Fitting a minibinder to a helical surface of a Spo0A C-terminal domain-containing protein

This site mixes greasy and charged chemistry. Its helices and loops present phenylalanines, tyrosines and a methionine among acidic and basic side chains, so a binder has to cover nonpolar surface without stranding the charges next to it. The target is a sporulation initiation factor Spo0A C-terminal domain-containing protein from Pumilibacter, possibly just one domain of it, and the binder is a helical minibinder of 81 residues. Nothing here comes from an experiment: all structures and effects on binding are a model's predictions.

Target sequence: MEKQVTRMTVQRLLISLGVTPKSNGYRYLTSAIMIKLEKRPGDVTMLRLCEQLGAENNATAASVERSMRFAIERAYNLNKLSGINDLFNAYVITKSPTLSDFIMYLVEYLDSFYQFDDLRIV

Starting binder: MSELERLKESRKELLKAVAYHLSRGEEEKAKEKIREFIKENFKNGEKQAYFFRRLKETENLAALAAAAGAFAIKILEEEEQ

Folding the sequences together gives this model.
Amino acid sequence: MEKQVTRMTVQRLLISLGVTPKSNGYRYLTSAIMIKLEKRPGDVTMLRLCEQLGAENNATAASVERSMRFAIERAYNLNKLSGINDLFNAYVITKSPTLSDFIMYLVEYLDSFYQFDDLRIV
Amino acid sequence: MSELERLKESRKELLKAVAYHLSRGEEEKAKEKIREFIKENFKNGEKQAYFFRRLKETENLAALAAAAGAFAIKILEEEEQ
């Protein structure tokens, strides 16, 4: 059985959470989440993720990280990240999340619902 | 109280306990709370095994707890419909 979360699904989720598609952070966050969903054991720390994305996009790891953090902070400041709480029907985001928290909340949600062919994001 | 209401309360308690223990740097206690929730609330062996495996592998215990809670509620809601 082929089990996959599409890039489009991730993109639609990010847009719904206030991450605008014109930003570099949108592109990087989309790719970051797709990479984390591949579940490569032990070799995708946040640092290595930013290094990989930087290499693929002719950017430094630091620039990749800042672009992603900026997109998350902006979405939080616009009160759009409450959509994460809606996904979980619980107050899981009570303050501006770290980059790692943001990515991993989405990854754990998508992975669990995808594993059983029960994804409800569209 | 209905089974769904019991589960929703159990999920709230899980998320509060995990947040509390993580704020104190007590990762193993947070893992124990998640393990107890998984054992109690996933009767299907495949789903239970999935979440036990995720508990060993996850980089973020709070995110896993949130996902386990949400998924358990979703399963129960489908069974009641």

Each design is made from the best one so far, which I call the parent sequence, and is compared with it. Substitutions are always in the binder.

We begin with A66V in helix 4, where the alanine rests against the target's F88 and Y105. The modeled complex suggests that it loosens binding greatly relative to the parent sequence. The variant has no reliable placement, so there are no new contacts to read. Valine branches at its beta carbon, which suits helices poorly and may put bulk too near the backbone here.

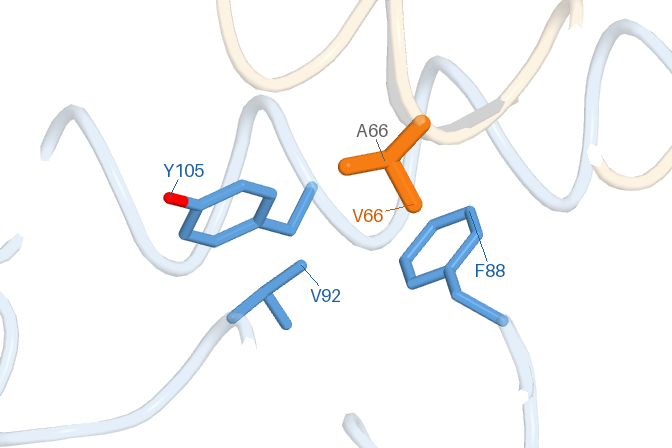
A66V beside target F88, V92 and Y105, with the old side chain gray, the new one orange and the target's residues blue. The close-ups each come from a single predicted structure, whose polar contacts are dashed; the text follows the consensus of the predictions, so the two can differ.

L15I/K47R changes a helix 1 leucine that grazes target A90 and V92, and a helix 3 lysine that lies against target F116. With both in place, the target is predicted to be engaged worse than by the parent sequence. I15 only brushes V92 and R47 keeps F116, while binder E46 loses F116 and K74 loses target D118. Neither new side chain finds a new partner, and I cannot say which costs more.

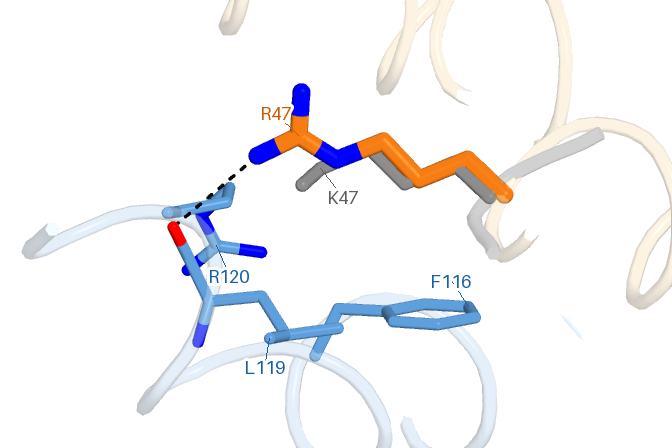
K47R with target F116, L119 and R120.

A63D/E78D alters two helix 4 positions. A63 nestles among target M104, Y105 and E108, and E78 sits near the like charge of target D118. Computationally, this binder compares very unfavorably with the parent sequence, and its position on the target becomes uncertain. I suspect D63, which would push a carboxylate into close quarters beside E108, although the pair does not isolate it.

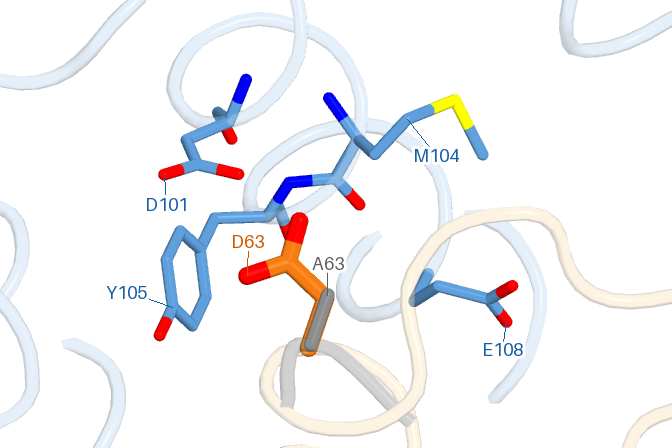
A63D, laid onto the earlier design's pose, with target D101, M104, Y105 and E108.

In R11T/Y50L, the helix 1 arginine hydrogen bonds to the backbone of target F88 and N89 and touches A90. The helix 3 tyrosine lies along target D111, S112, Q115 and F116, hydrogen bonding to D111 and the S112 backbone. In the model, this variant seems to bind far less strongly than the parent sequence. T11 just reaches A90 and L50 just reaches Q115. Binder R54 picks up S112, but that apparently cannot replace the hydrogen bonds lost at both positions.

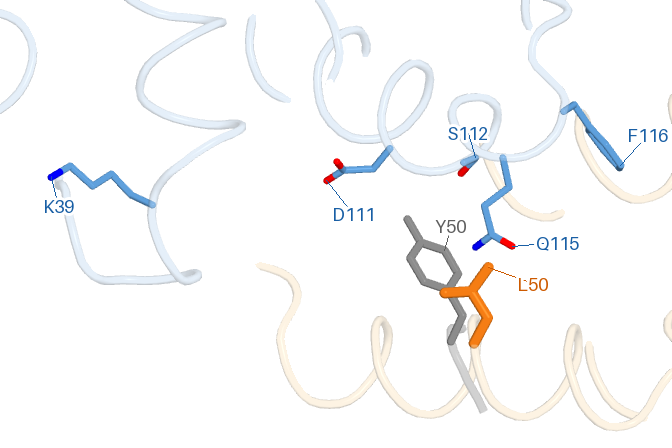
Y50L with target K39, D111, S112, Q115 and F116.

R11Q changes the same arginine alone, again starting from its bonds to the target's F88 and N89 backbone. With the parent sequence as the baseline, it raises predicted affinity and is carried forward. Q11 keeps the bond to F88, while binder E57 gains target P41 and E59 bonds to the backbone of target G42. A neutral amide evidently can serve this backbone, though the gain may come from those distant adjustments.

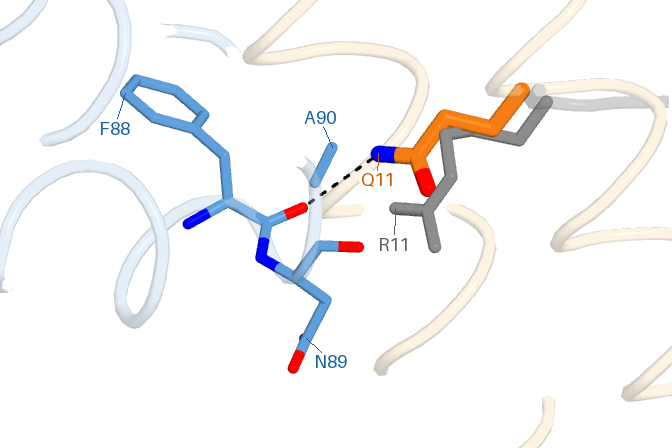
R11Q with target F88, N89 and A90.

F51I replaces a helix 3 ring that leans on target S112. The modeled complex suggests much looser binding than for the parent sequence. I51 hardly reaches S112, binder K47 loses F116, and Y50 trades its bonds to the D111 side chain and S112 backbone for one to the D111 backbone. The ring probably helps hold this whole stretch of helix 3 in register.

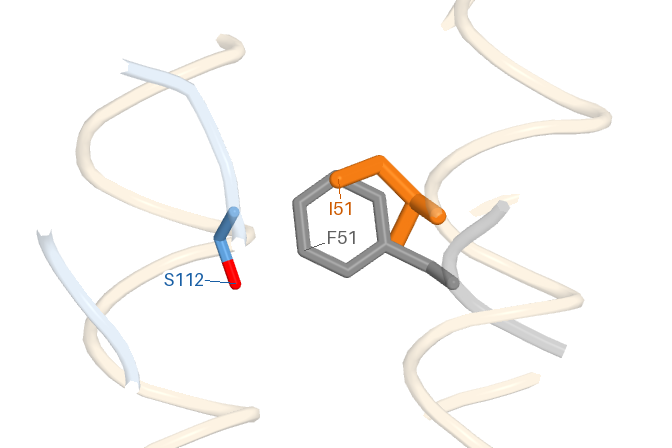
F51I with target S112.

N60S/A66L pairs a loop asparagine, which hydrogen bonds to target D101 and touches M104, with the alanine facing F88 and Y105. With these in place, the target is predicted to be engaged better than by the parent sequence, and both are kept. S60 retains M104 but gives up D101, while L66 adds target V92 to F88 and Y105. Leucine is comfortable in a helix and branches farther out than valine, so it may fill space that valine could not, though S60 may share the credit.

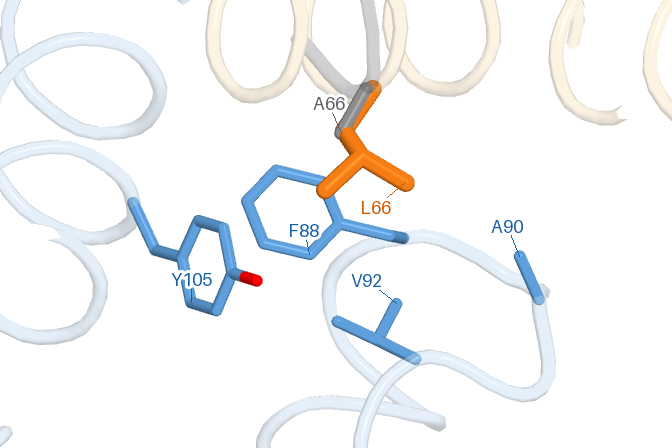
A66L with target F88, A90, V92 and Y105.

A67L enlarges the neighboring helix 4 alanine, which sits against target E108. Computationally, it binds far less favorably than the parent sequence, and no dependable complex emerges. The likely reason is that the two helices approach so closely here that a leucine would pry them apart.

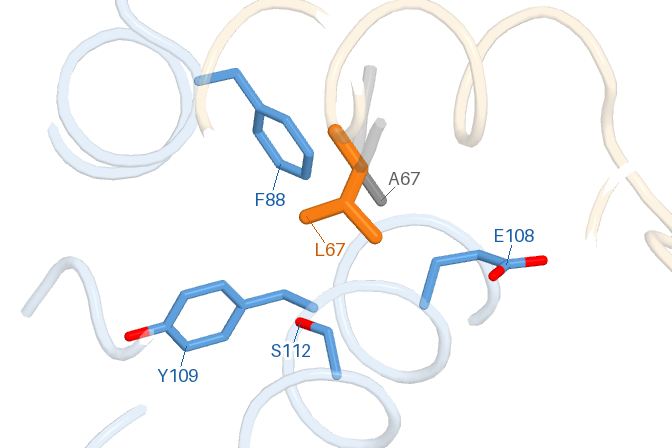
A67L with target F88, E108, Y109 and S112.

K47Y swaps the lysine lying against target F116 for an aromatic residue. This variant appears, in the model, to bind more strongly than the parent sequence and takes its place. Y47 has the same partner, and binder E57 recovers a contact with P41 that had lapsed with N60S/A66L. A flat ring plausibly covers a phenylalanine better than a flexible, charged chain does.

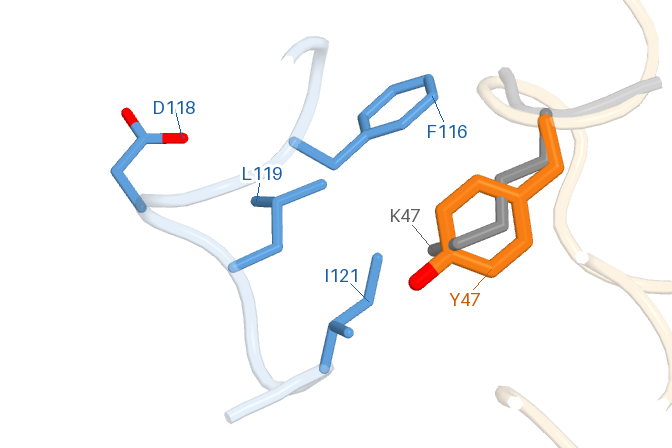
K47Y with target F116, D118, L119 and I121.

E46R reverses the charge of a helix 3 residue that now only skims target F116. Against the parent sequence, it keeps predicted affinity about at baseline and is not retained. R46 makes fuller contact with F116 to no evident benefit, which suggests a peripheral position where charge matters little.

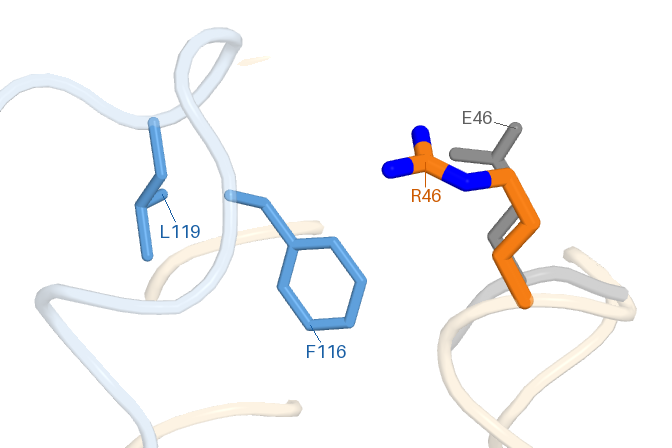
E46R with target F116 and L119.

E59D/E78D shortens two acids. E59, in the loop, forms a salt bridge with target K36 and touches M104, whereas E78 now just grazes target R120. The modeled complex suggests essentially unchanged binding, and the parent sequence stays. D59 keeps both partners and adds P41 and the G42 backbone, while D78 brushes L119. Either acid seems able to serve K36. That D78 is tolerated here also points to D63 as the earlier problem.

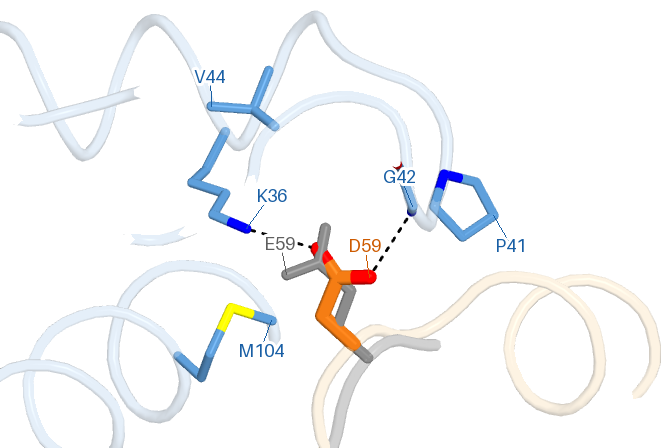
E59D with target K36, P41, G42, V44 and M104.

Y47Q puts an amide where the tyrosine meets target F116. With it in place, the target is predicted to be engaged worse than by the parent sequence. Q47 still touches F116, so the list of partners does not explain the drop. Presumably a slim polar chain covers that ring less well than tyrosine does.

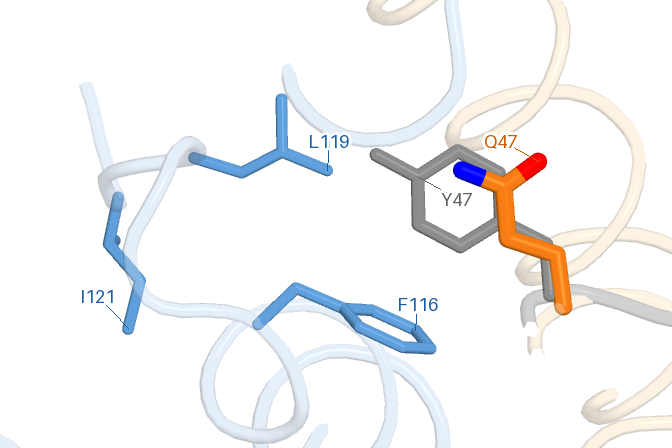
Y47Q with target F116, L119 and I121.

L15D/L66Q makes two leucines polar. L15 is in marginal contact with target A90, and L66 sits among F88, V92 and Y105. Computationally, the binder compares very poorly with the parent sequence. D15 has no lasting contact with the target, and Q66 keeps F88 and V92 but loses Y105. An amide is probably costly in that nonpolar patch, and the aspartate may also unsettle the binder's own packing.

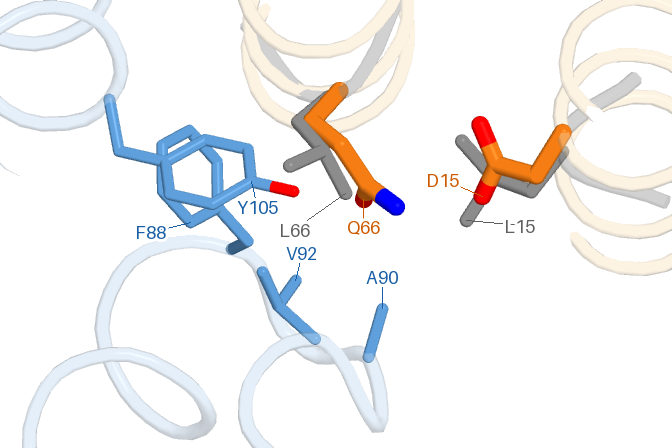
L66Q and L15D with target F88, A90, V92 and Y105.

Y47W offers target F116 a larger ring than the tyrosine now against it. The model indicates that this variant binds less strongly than the parent sequence. W47 does reach further, adding Q115 and L119, and some other binder residues find new partners too. However, Y50 loses F116, F51 loses S112 and A70 loses target F113. The indole seems to buy contacts at the rim by disturbing the center.

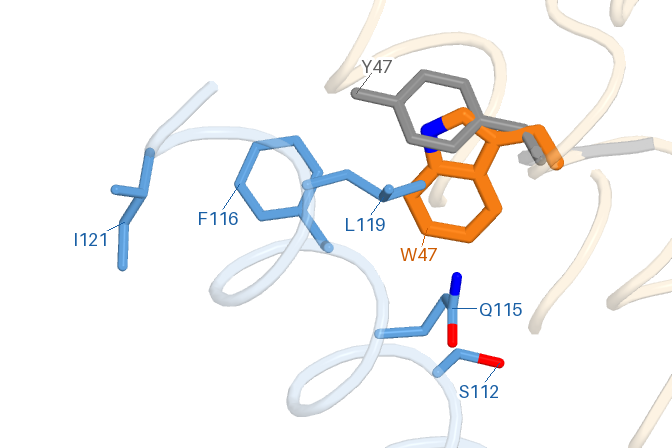
Y47W with target S112, Q115, F116, L119 and I121.

R54H replaces the helix 3 arginine that forms a salt bridge with target E108. With the parent sequence as the baseline, it lowers predicted affinity sharply, and the binder no longer docks convincingly. Histidine is shorter and mostly uncharged, so it would probably leave E108 without a countercharge where the binder covers it.

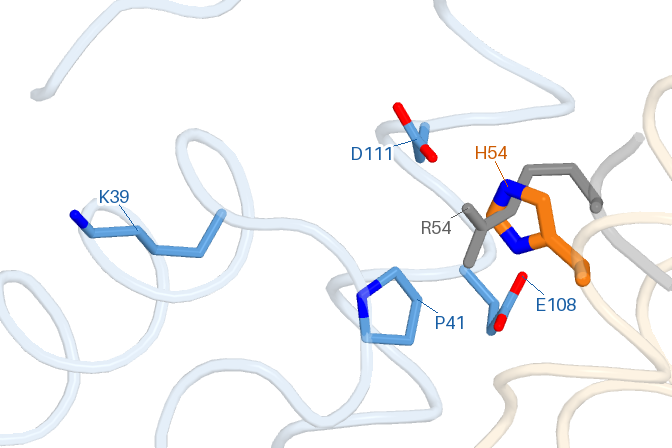
R54H with target K39, P41, E108 and D111.

Q11A/F71R changes the glutamine, now hydrogen bonded to the target's F88 backbone and to N89, and a helix 4 phenylalanine set against target S112, F113 and F116. The modeled complex suggests far looser binding than for the parent sequence. A11 falls out of contact, and R71 keeps both phenylalanines but loses S112. Removing the hydrogen bonds or bringing charge into an aromatic cluster could each be responsible.

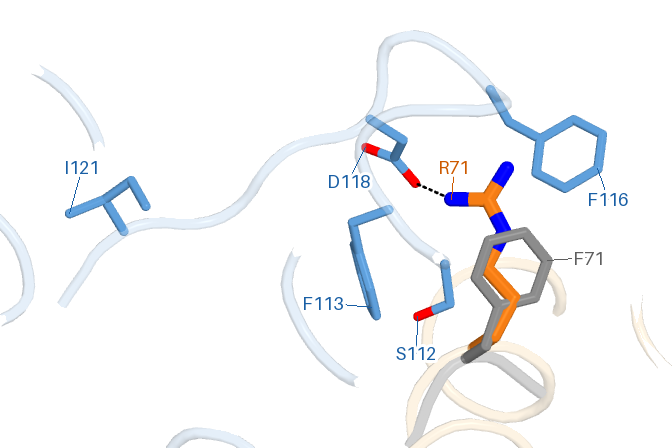
F71R with target S112, F113, F116, D118 and I121.

E46Q/L64I alters two residues with only glancing contacts, E46 with target F116 and L64, in helix 4, with target E108. With both in place, the target is predicted to be engaged about as well as by the parent sequence, which stands. Q46 remains marginal and I64 meets E108 more fully. Both positions appear to have some latitude.

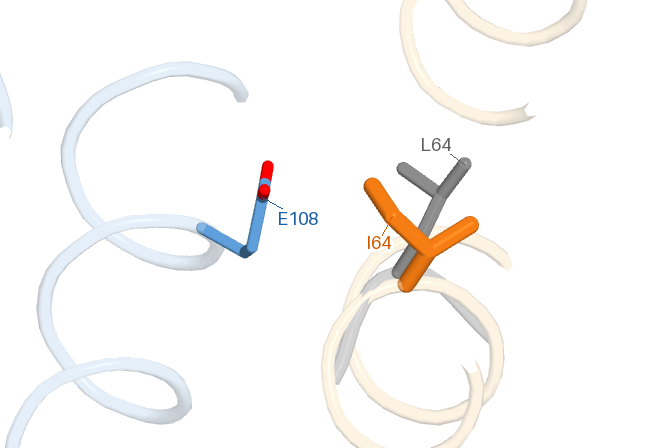
L64I with target E108.

The best design overall is R11Q/K47Y/N60S/A66L. It is predicted to bind far better than the starting binder, and its interface is modeled with confidence.

Final binder: MSELERLKESQKELLKAVAYHLSRGEEEKAKEKIREFIKENFKNGEYQAYFFRRLKETESLAALALAAGAFAIKILEEEEQ

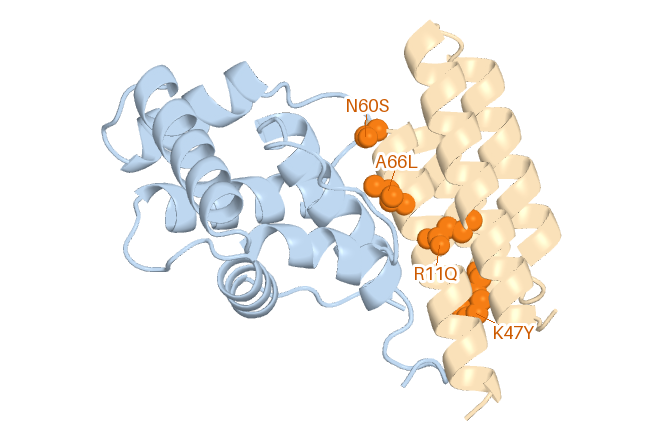
The whole final complex, with the target pale blue, the binder pale orange and the side chains that differ from the start as orange spheres.

The predictions favor a binder that lays helices 3 and 4 closely against this target, with bulk in selected places. On helix 4 they favor small residues at 63 and especially 67, next to target E108, and a leucine at 66 reaching F88, V92 and Y105. The target's S112 to F116 stretch is best met by aromatics: Y47, Y50, F51 and F71 of the binder, with direct evidence for 47 and 51 and only paired substitutions for the others. At 47, tyrosine does better than lysine, glutamine or the larger tryptophan.

Among polar contacts, the predictions favor binder R54 opposite target E108, an acid of either length at 59 opposite K36, and glutamine at 11 for the backbone of F88. Binder positions 46, 64 and 78 look tolerant of the changes tried. The things to avoid are beta branching at 51 or 66, bulk at 67, loss of the arginine at 54 and, less certainly, charged or polar side chains at 63, 66 and 71. An added contact is not enough in these models, particularly when it displaces the ones at the center.